# Designing a minibinder against a Micromonosporaceae bacteriophage protein

The target is a bacteriophage protein from Micromonosporaceae, or possibly one domain of it. The binder is a helical miniprotein of 63 residues.

Target sequence: MNLNDVIEEIGAQVGAIAGLRMFDFPPDNLHPPSAWIGYPEDYTFDKTYGRGSDSINSLPLIVAVARVSDRAGRELVGAYVNGSGATSIKAVVEARNNGANGGWAAFDDVQVTGVTFDILTRGGTDYLAALFLLNITGPGST

Starting binder: SNYYKYKVINFFKKILSKLGKSPKQVEEYAKEFKKKLKQMPKSASNKEKFDLIFKIVDKFENQ

Here is the predicted structure of the unmutated complex.
């Protein structure tokens, strides 16, 4: 299972959500709502791959929904974290599992296992952020 | 679910702190939020819960 192909394919799926800016890595000025796939706890962690199960565990998908001060923008938090709807991160990310909607090429299955919430400070600006944790399974490597 | 409610309440507190509310105001408003969250139907969606968060935040921005 190729990690870069997994990230690229999930990123393309998330980037299709109307109004959401998907990035390979976050710019200094986020212009919410913005999303990227990152690492847990920033610069100090390497990704962990499952052995024997050929899995990627706890891959973070970060959504900076709005500036804290943006009343209209912050109302979107509920829509992104909901279990259903056109902007539901879980529903969109999982929509191609089991061959649905053309299926996944780089892996077999992805599950959004949880979400955490925090304030993300970047370039002196505070953003409302949701961090979605992804577990991915795919073809075994030898 | 108690872990999820704890996280949502802490997120609410962080928002108020970044909007300049004192620690005492944050705790007072968190009590109101926690009470309203308990009154929601157990079938309430995450969207409905976050809409409540920001309705209460908007109320306190004007104080």
């Amino acid at each position: 299972m190729n990690l870069n192909d997994v990230i690229e394919e999930i990123g393309a799926q998330v980037g299709a959500i109307a109004g959401l800016r998907m990035f390979d890595f976050p710019p200094d000025n986020l212009h919410p709502p913005s999303a990227w796939i990152g690492y847990p706890e920033d610069y100090t962690f390497d990704k962990t791959y499952g052995r024997g199960s050929d899995s990627i565990n706890s891959l973070p998908l970060i959504v900076a929904v709005a500036r804290v001060s943006d009343r209209a923008g912050r109302e979107l938090v509920g829509a992104y974290v909901n279990g259903s709807g056109a902007t539901s991160i879980k529903a969109v990310v999982e929509a191609r599992n089991n061959g649905a909607n053309g299926g996944w090429a780089a892996f077999d299955d992805v599950q959004v296992t949880g979400v955490t919430f925090d304030i993300l400070t970047r370039g002196g600006t505070d953003y409302l952020a949701a961090l979605f944790l992804l577990n991915i399974t795919g073809p075994g490597s030898t | 679910s108690n872990y999820y409610k704890y996280k949502v309440i802490n997120f609410f507190k962080k928002i108020l702190s970044k909007l300049g509310k004192s620690p005492k105001q944050v705790e007072e408003y968190a009590k109101e939020f926690k009470k309203k969250l308990k009154q929601m139907p157990k079938s309430a969606s995450n969207k409905e819960k976050f809409d409540l968060i920001f309705k209460i935040v908007d109320k306190f921005e004007n104080q």

The site on the target combines a helix (Arg71, Arg74, Val77, Gly78, Val81), strands (Val115 through Ile119, Thr121, Asp126, Leu128, Ala129) and loops (Val68, Ser69, Asn82). Below, any residue numbered above 63 belongs to the target, and every swap is in the binder.

All structures and binding effects here come from computation, and none has been measured at the bench. Each variant is built from and compared with the parent sequence, meaning the best design up to that point.

## Phe11Trp

This swap enlarges an aromatic residue in helix 1. The starting binder has no reliable predicted position on the target, so Phe11 has no assignable contacts. In the prediction, the variant looks like neither a better nor a worse binder than the parent sequence. Its placement is also uncertain, and the swap is not kept.

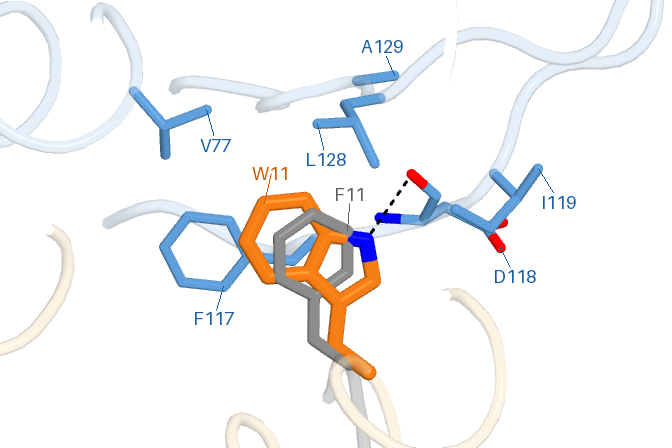
Phe11Trp, with the old side chain in gray, the new one in orange and target residues, including Phe117, Ile119 and Leu128, in blue. Here and below, any dashes link polar atoms that lie close in one sampled model; only those that persist from model to model count as bonds in the text.

## Lys14Tyr

Lys14 in helix 1, also without known partners, trades its positive charge for an aromatic ring. Per the model, binding moves downward relative to the parent sequence. There is still no trustworthy complex to explain why, and Lys14 stays.

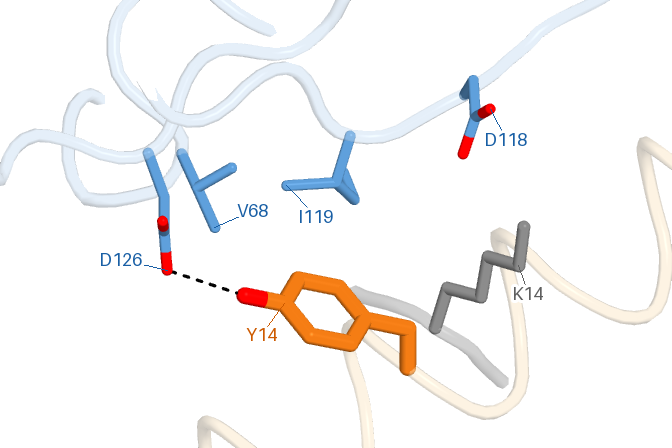
Lys14Tyr with target Val68, Asp118, Ile119 and Asp126.

## Lys7Asn, Val8Leu and Asn62Asp

Two swaps fall in helix 1 and the third at the end of helix 3, all at positions with no defined contacts. Engineered into the parent sequence, they greatly tighten predicted binding.

The binder now docks in a definite way. Asn7 lies against target Thr116 and Phe117 and hydrogen-bonds to the Phe117 backbone, Leu8 rests on Phe117, and Asp62 forms a salt bridge with Arg71. A short amide plausibly suits an exposed strand backbone, as leucine suits a ring and an acid suits arginine, but no swap can be credited alone. This variant becomes the parent sequence.

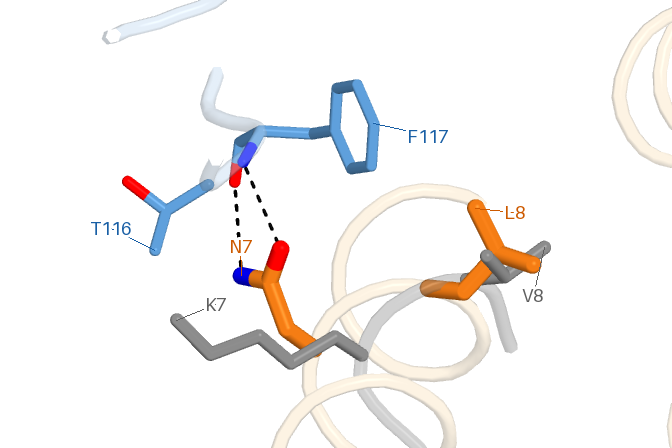
Lys7Asn and Val8Leu with target Thr116 and Phe117.

## Tyr4Trp

Tyr4, early in helix 1, leans on target Phe117 and is replaced by a larger aromatic. Set against the parent sequence, the variant is predicted to bind far more weakly. Trp4 still meets Phe117, but binder Tyr3 loses contact with target Thr116. The bulky indole may shift this end of the helix. Tyr4 stays.

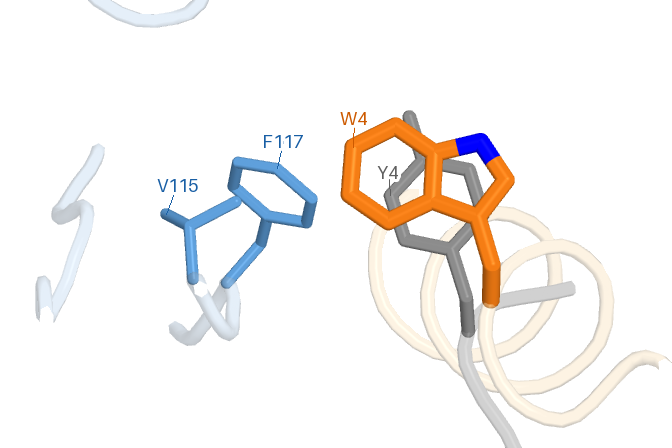
Tyr4Trp with target Val115 and Phe117.

## Phe11Trp with Asn7, Leu8 and Asp62 in place

The tryptophan swap returns, now that Phe11 nestles among target Phe117, Asp118, Ile119 and Leu128. The computed result is likely a poorer binder than the parent sequence.

Trp11 keeps those neighbors, reaches Val77 and hydrogen-bonds to the Asp118 backbone, while binder Tyr3 again leaves Thr116. Fitting the larger ring into this design may cost more than the added contacts return. The swap is dropped.

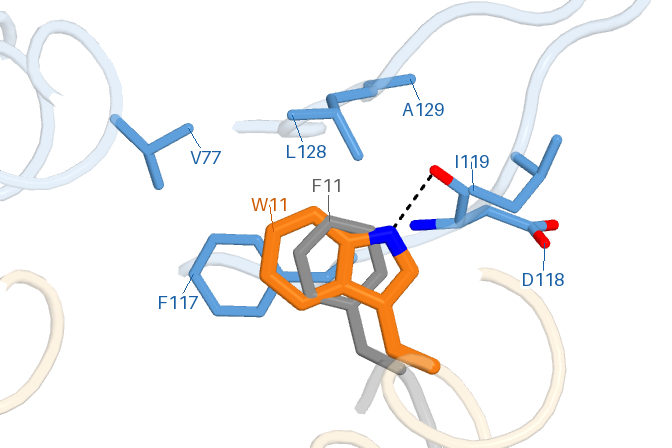
Phe11Trp with target Val77, Phe117, Asp118, Ile119 and Leu128.

## Tyr4His, Lys47Gln and Phe50Tyr

Tyr4 contacts target Phe117. In helix 3, Lys47 lies against Gly78 and Asn82, with a backbone hydrogen bond to the latter, and Phe50 covers Val77, Gly78, Val81 and Phe117. Together, the swaps sharply weaken predicted affinity.

The binder can no longer be placed with confidence. A hydroxyl pushed into the greasy patch at position 50 could be costly, as could a more polar ring at position 4, but the effects cannot be separated. None is kept.

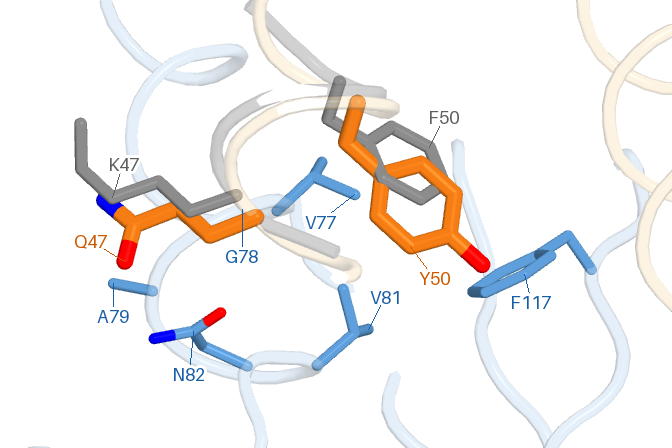
Lys47Gln and Phe50Tyr, overlaid on the earlier design's pose, with target Val77, Gly78, Val81, Asn82 and Phe117.

## Phe50Val

Phe50, which spans target Val77, Gly78, Val81 and Phe117, shrinks to a small branched hydrophobe. The modelled variant looks like a better binder than the parent sequence.

Val50 touches only Val77 and Phe117, and the hydrogen bonds from binder Asn46 to Val81 and from Lys47 to Asn82 disappear. Further along helix 3, however, Asp58 gains packing and a salt bridge with target Arg71. The smaller side chain may let the helix settle toward that arginine. Val50 joins the parent sequence.

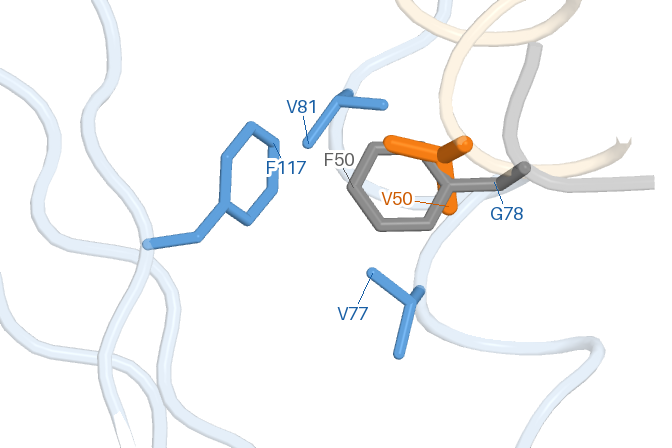
Phe50Val with target Val77, Gly78, Val81 and Phe117.

## Tyr4Met, Phe11Trp and Tyr29Trp

Tyr4 rests on target Phe117, Phe11 covers Phe117 through Ile119 and Leu128, and Tyr29 in helix 2 has no lasting target contact. Per the model, binding moves neither up nor down to any clear degree.

Met4 touches Val115 and Phe117, Trp11 again bonds to the Asp118 backbone, and Trp29 remains off the interface. Binder Asp58 loses its hold on Arg71, so gains and losses may cancel. The parent sequence is unchanged.

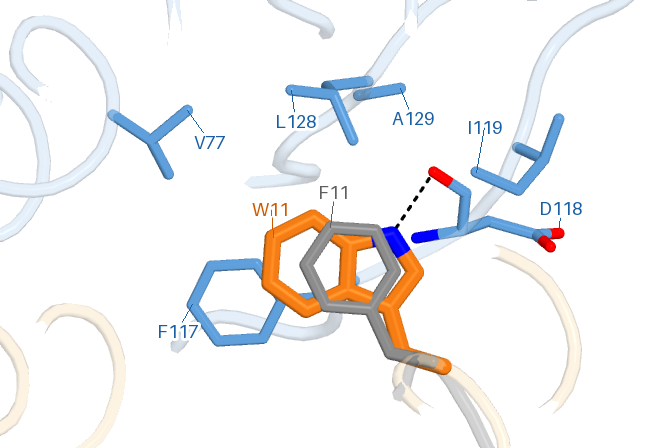
Phe11Trp with target Phe117, Asp118, Ile119 and Leu128.

## Leu8Ile, Asn46Leu and Asp62Trp

Leu8 contacts target Phe117, Asn46 in helix 3 contacts Val81, and Asp62 pairs with Arg71. Built into the parent sequence, these swaps roughly preserve predicted binding.

Ile8 keeps Phe117, and Leu46 reaches it as well as Val81. Trp62 only grazes Arg71, while binder Asp58 leaves Arg71 and Tyr4 leaves Phe117. New hydrophobic contact might offset the lost salt bridges. The swaps are not carried forward.

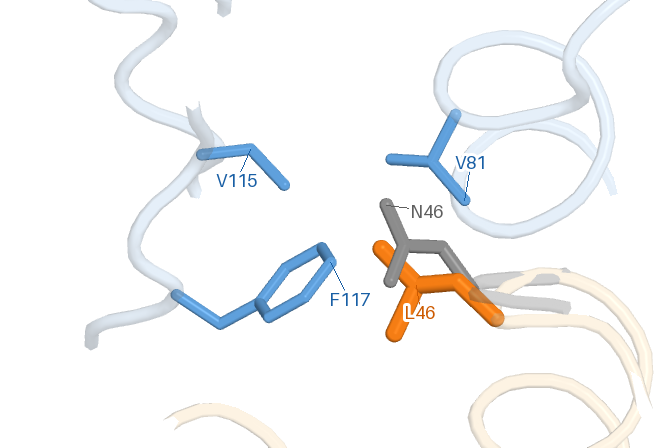
Asn46Leu with target Val81, Val115 and Phe117.

## Tyr4Arg, Asn7Ser and Phe11Tyr

All three positions face the target's strands: Tyr4 on Phe117, Asn7 on Thr116 and the Phe117 backbone, and Phe11 on Phe117 through Ile119 and Leu128. Compared with the parent sequence, the variant is expected to bind much more weakly.

Arg4 exchanges ring packing for a hydrogen bond to the Val115 backbone, Ser7 hardly reaches Phe117, and Tyr11 retains the old neighbors. A loosened grip around Phe117 is a likely cause, with serine perhaps too short for asparagine's hydrogen bond. The variant is discarded.

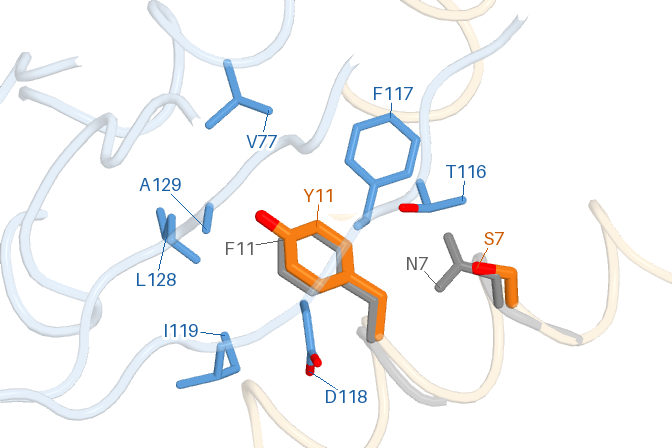
Phe11Tyr and Asn7Ser with target Thr116, Phe117, Ile119 and Leu128.

## Asn46Leu

Asn46, which lies against target Val81, now becomes leucine with no accompanying swap. By prediction, the variant is likely on par with the parent sequence. Leu46 adds contact with Phe117, but binder Tyr4 moves from Phe117 to Val115, suggesting that one contact simply replaces another. Asn46 stays.

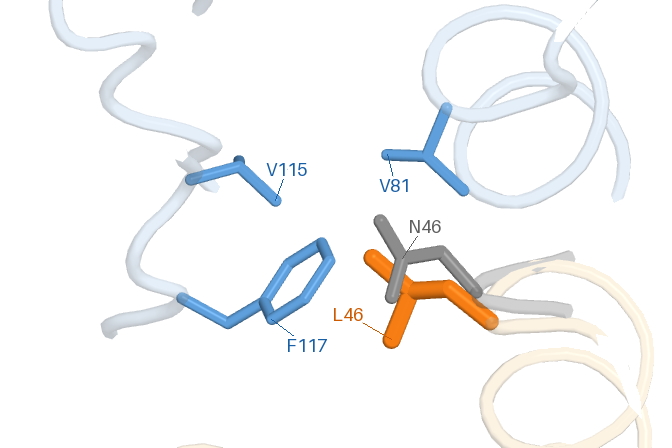
The single swap Asn46Leu with target Val81, Val115 and Phe117.

## Phe11Gly, Asn46Ala and Lys47Glu

Phe11 sits on target Phe117 through Ile119 and Leu128, Asn46 on Val81, and Lys47 on Gly78 and Asn82. This combination severely weakens computed affinity.

Gly11 and Ala46 scarcely meet the target, although Glu47 keeps its neighbors and adds a backbone hydrogen bond to Asn82. Binder Asn7 loses its strand contacts, and Tyr4 moves from Phe117 toward Val81, Lys90 and Val112. Glycine removes a large hydrophobic surface and tends to destabilize helices, making it the leading suspect, though it is not tested alone. Nothing is kept.

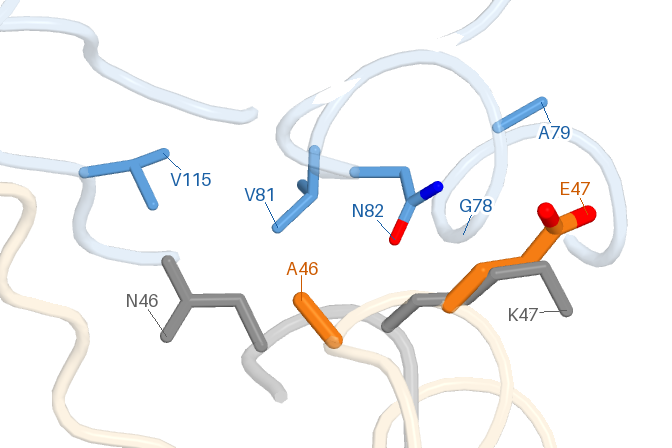
Lys47Glu and Asn46Ala with target Gly78, Val81 and Asn82.

## Lys14Glu, Asp51Asn and Glu61Lys

Lys14 forms a salt bridge with target Asp118 and lies along Ile119. In helix 3, Asp51 just brushes Gly78 and Glu61 pairs with Arg74. Per the model, binding after these swaps moves downward.

Glu14 still touches Ile119 but puts a negative charge beside Asp118. Neither Asn51 nor Lys61 holds a target contact, and binder Asp58 loses its packing against Arg71. The charge reversals probably hurt by undoing complementary pairs. The parent sequence stands.

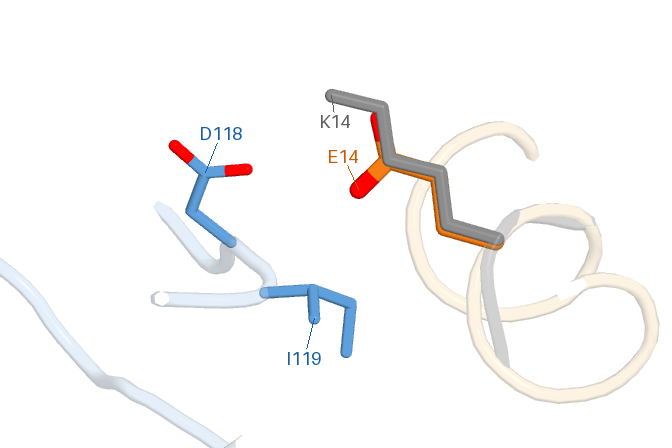
Lys14Glu with target Asp118 and Ile119.

## Phe11Tyr, Lys18Asn and Lys47Gln

Phe11 occupies its patch on the target's strands, Lys18 in helix 1 touches Ile119 and pairs with Asp126, and Lys47 meets Gly78 and Asn82. In the prediction, this variant looks like a worse binder than the parent sequence.

Tyr11 and Gln47 keep the old neighbors, with Gln47 adding a hydrogen bond to Asn82. Asn18 trades Ile119 for Val68, and its link to Asp126 becomes a hydrogen bond. The lost salt bridge or the hydroxyl in a hydrophobic patch could be responsible. The swaps are dropped.

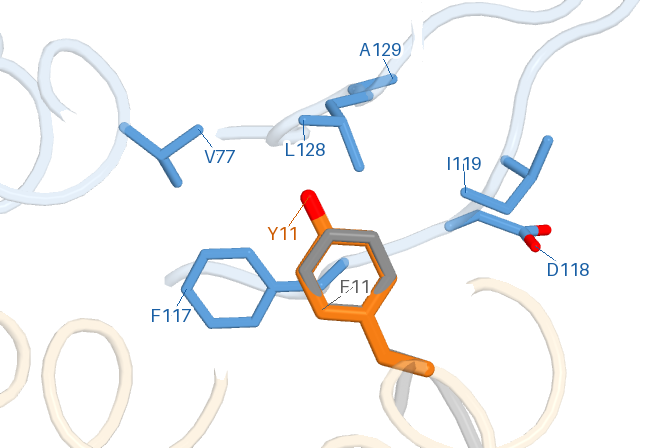
Phe11Tyr with target Phe117, Asp118, Ile119 and Leu128.

## Tyr4Met

Tyr4, resting on target Phe117, becomes a flexible hydrophobe. Introduced alone into the parent sequence, the swap leaves modelled binding about the same. Met4 lies on Val115 instead, so a nearby nonpolar contact can apparently substitute. Tyr4 is retained.

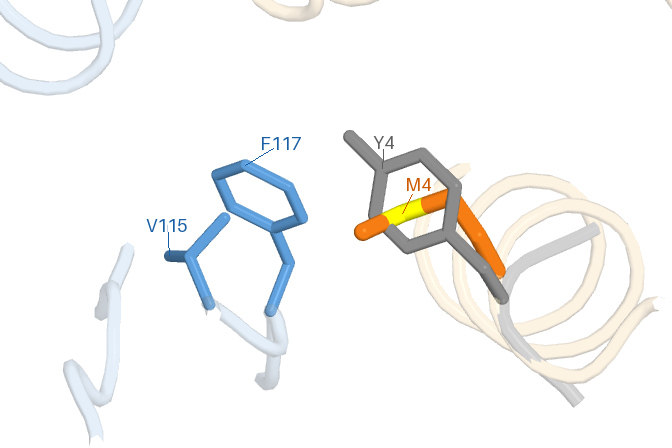
Tyr4Met with target Val115 and Phe117.

## Ile15Asn, Phe54Trp and Asp62Glu

Ile15 in helix 1 contacts target Leu128. In helix 3, Phe54 lies across Arg74, Val77 and Leu128, and Asp62 pairs with Arg71. The three swaps greatly weaken predicted affinity.

Asn15 only skims Val68, Ile119 and Leu128. Trp54 keeps its neighbors and hydrogen-bonds to the Arg74 backbone, but Glu62 finds no stable partner and binder Asp58 loses its packing against Arg71. Poorer cover of Leu128, crowding by tryptophan and the missing salt bridge may all contribute. The variant is not kept.

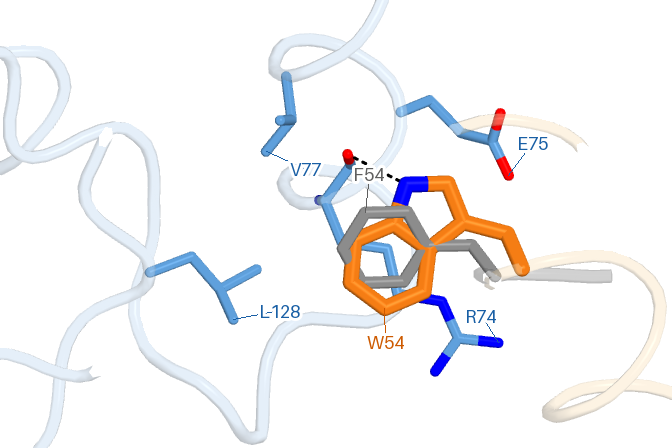
Phe54Trp with target Arg74, Val77 and Leu128.

## The final design and what the target favors

The best design is the Phe50Val variant, which also carries Lys7Asn, Val8Leu and Asn62Asp. It is predicted to bind far better than the starting binder, with a confidently modelled interface.

Final sequence: SNYYKYNLINFFKKILSKLGKSPKQVEEYAKEFKKKLKQMPKSASNKEKVDLIFKIVDKFEDQ

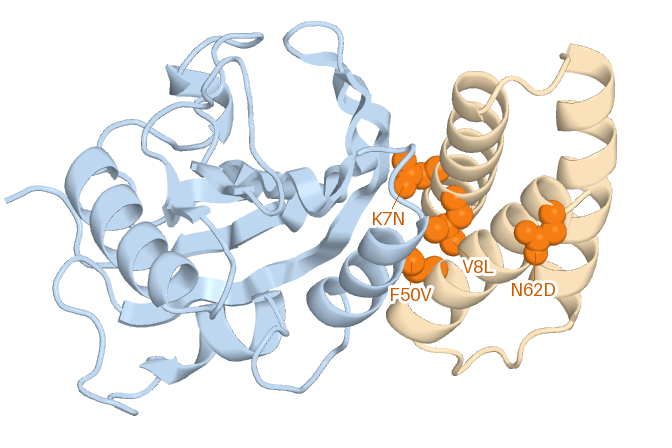
The whole final complex, with the target pale blue, the binder pale orange and side chains that differ from the start as orange spheres.

The predictions favor a hydrophobic center supplied by helices 1 and 3. Binder Tyr4, Leu8, Phe11 and Val50 gather around target Phe117, Ile15 and Phe54 cover Leu128, and Leu19 meets Val68. Position 7 suits an amide that reaches the Phe117 backbone. Position 50 does better with valine than phenylalanine, whereas no replacement tried at position 11 beats phenylalanine. Methionine at position 4 and leucine at 46 are tolerated without gain.

Around this center, the predictions favor matched charges: binder Lys14 and Lys18 opposite target Asp118 and Asp126, and binder Asp58, Glu61 and Asp62 opposite Arg71 and Arg74.

They argue against tryptophan at position 4. On the less direct evidence of combined swaps, they also disfavor reversing the paired charges, shortening Asn7, removing the ring at position 11 and adding polar groups at 4, 11, 15 or 50. Extra bulk or an extra hydrogen bond does not reliably improve predicted binding, especially when contacts elsewhere give way.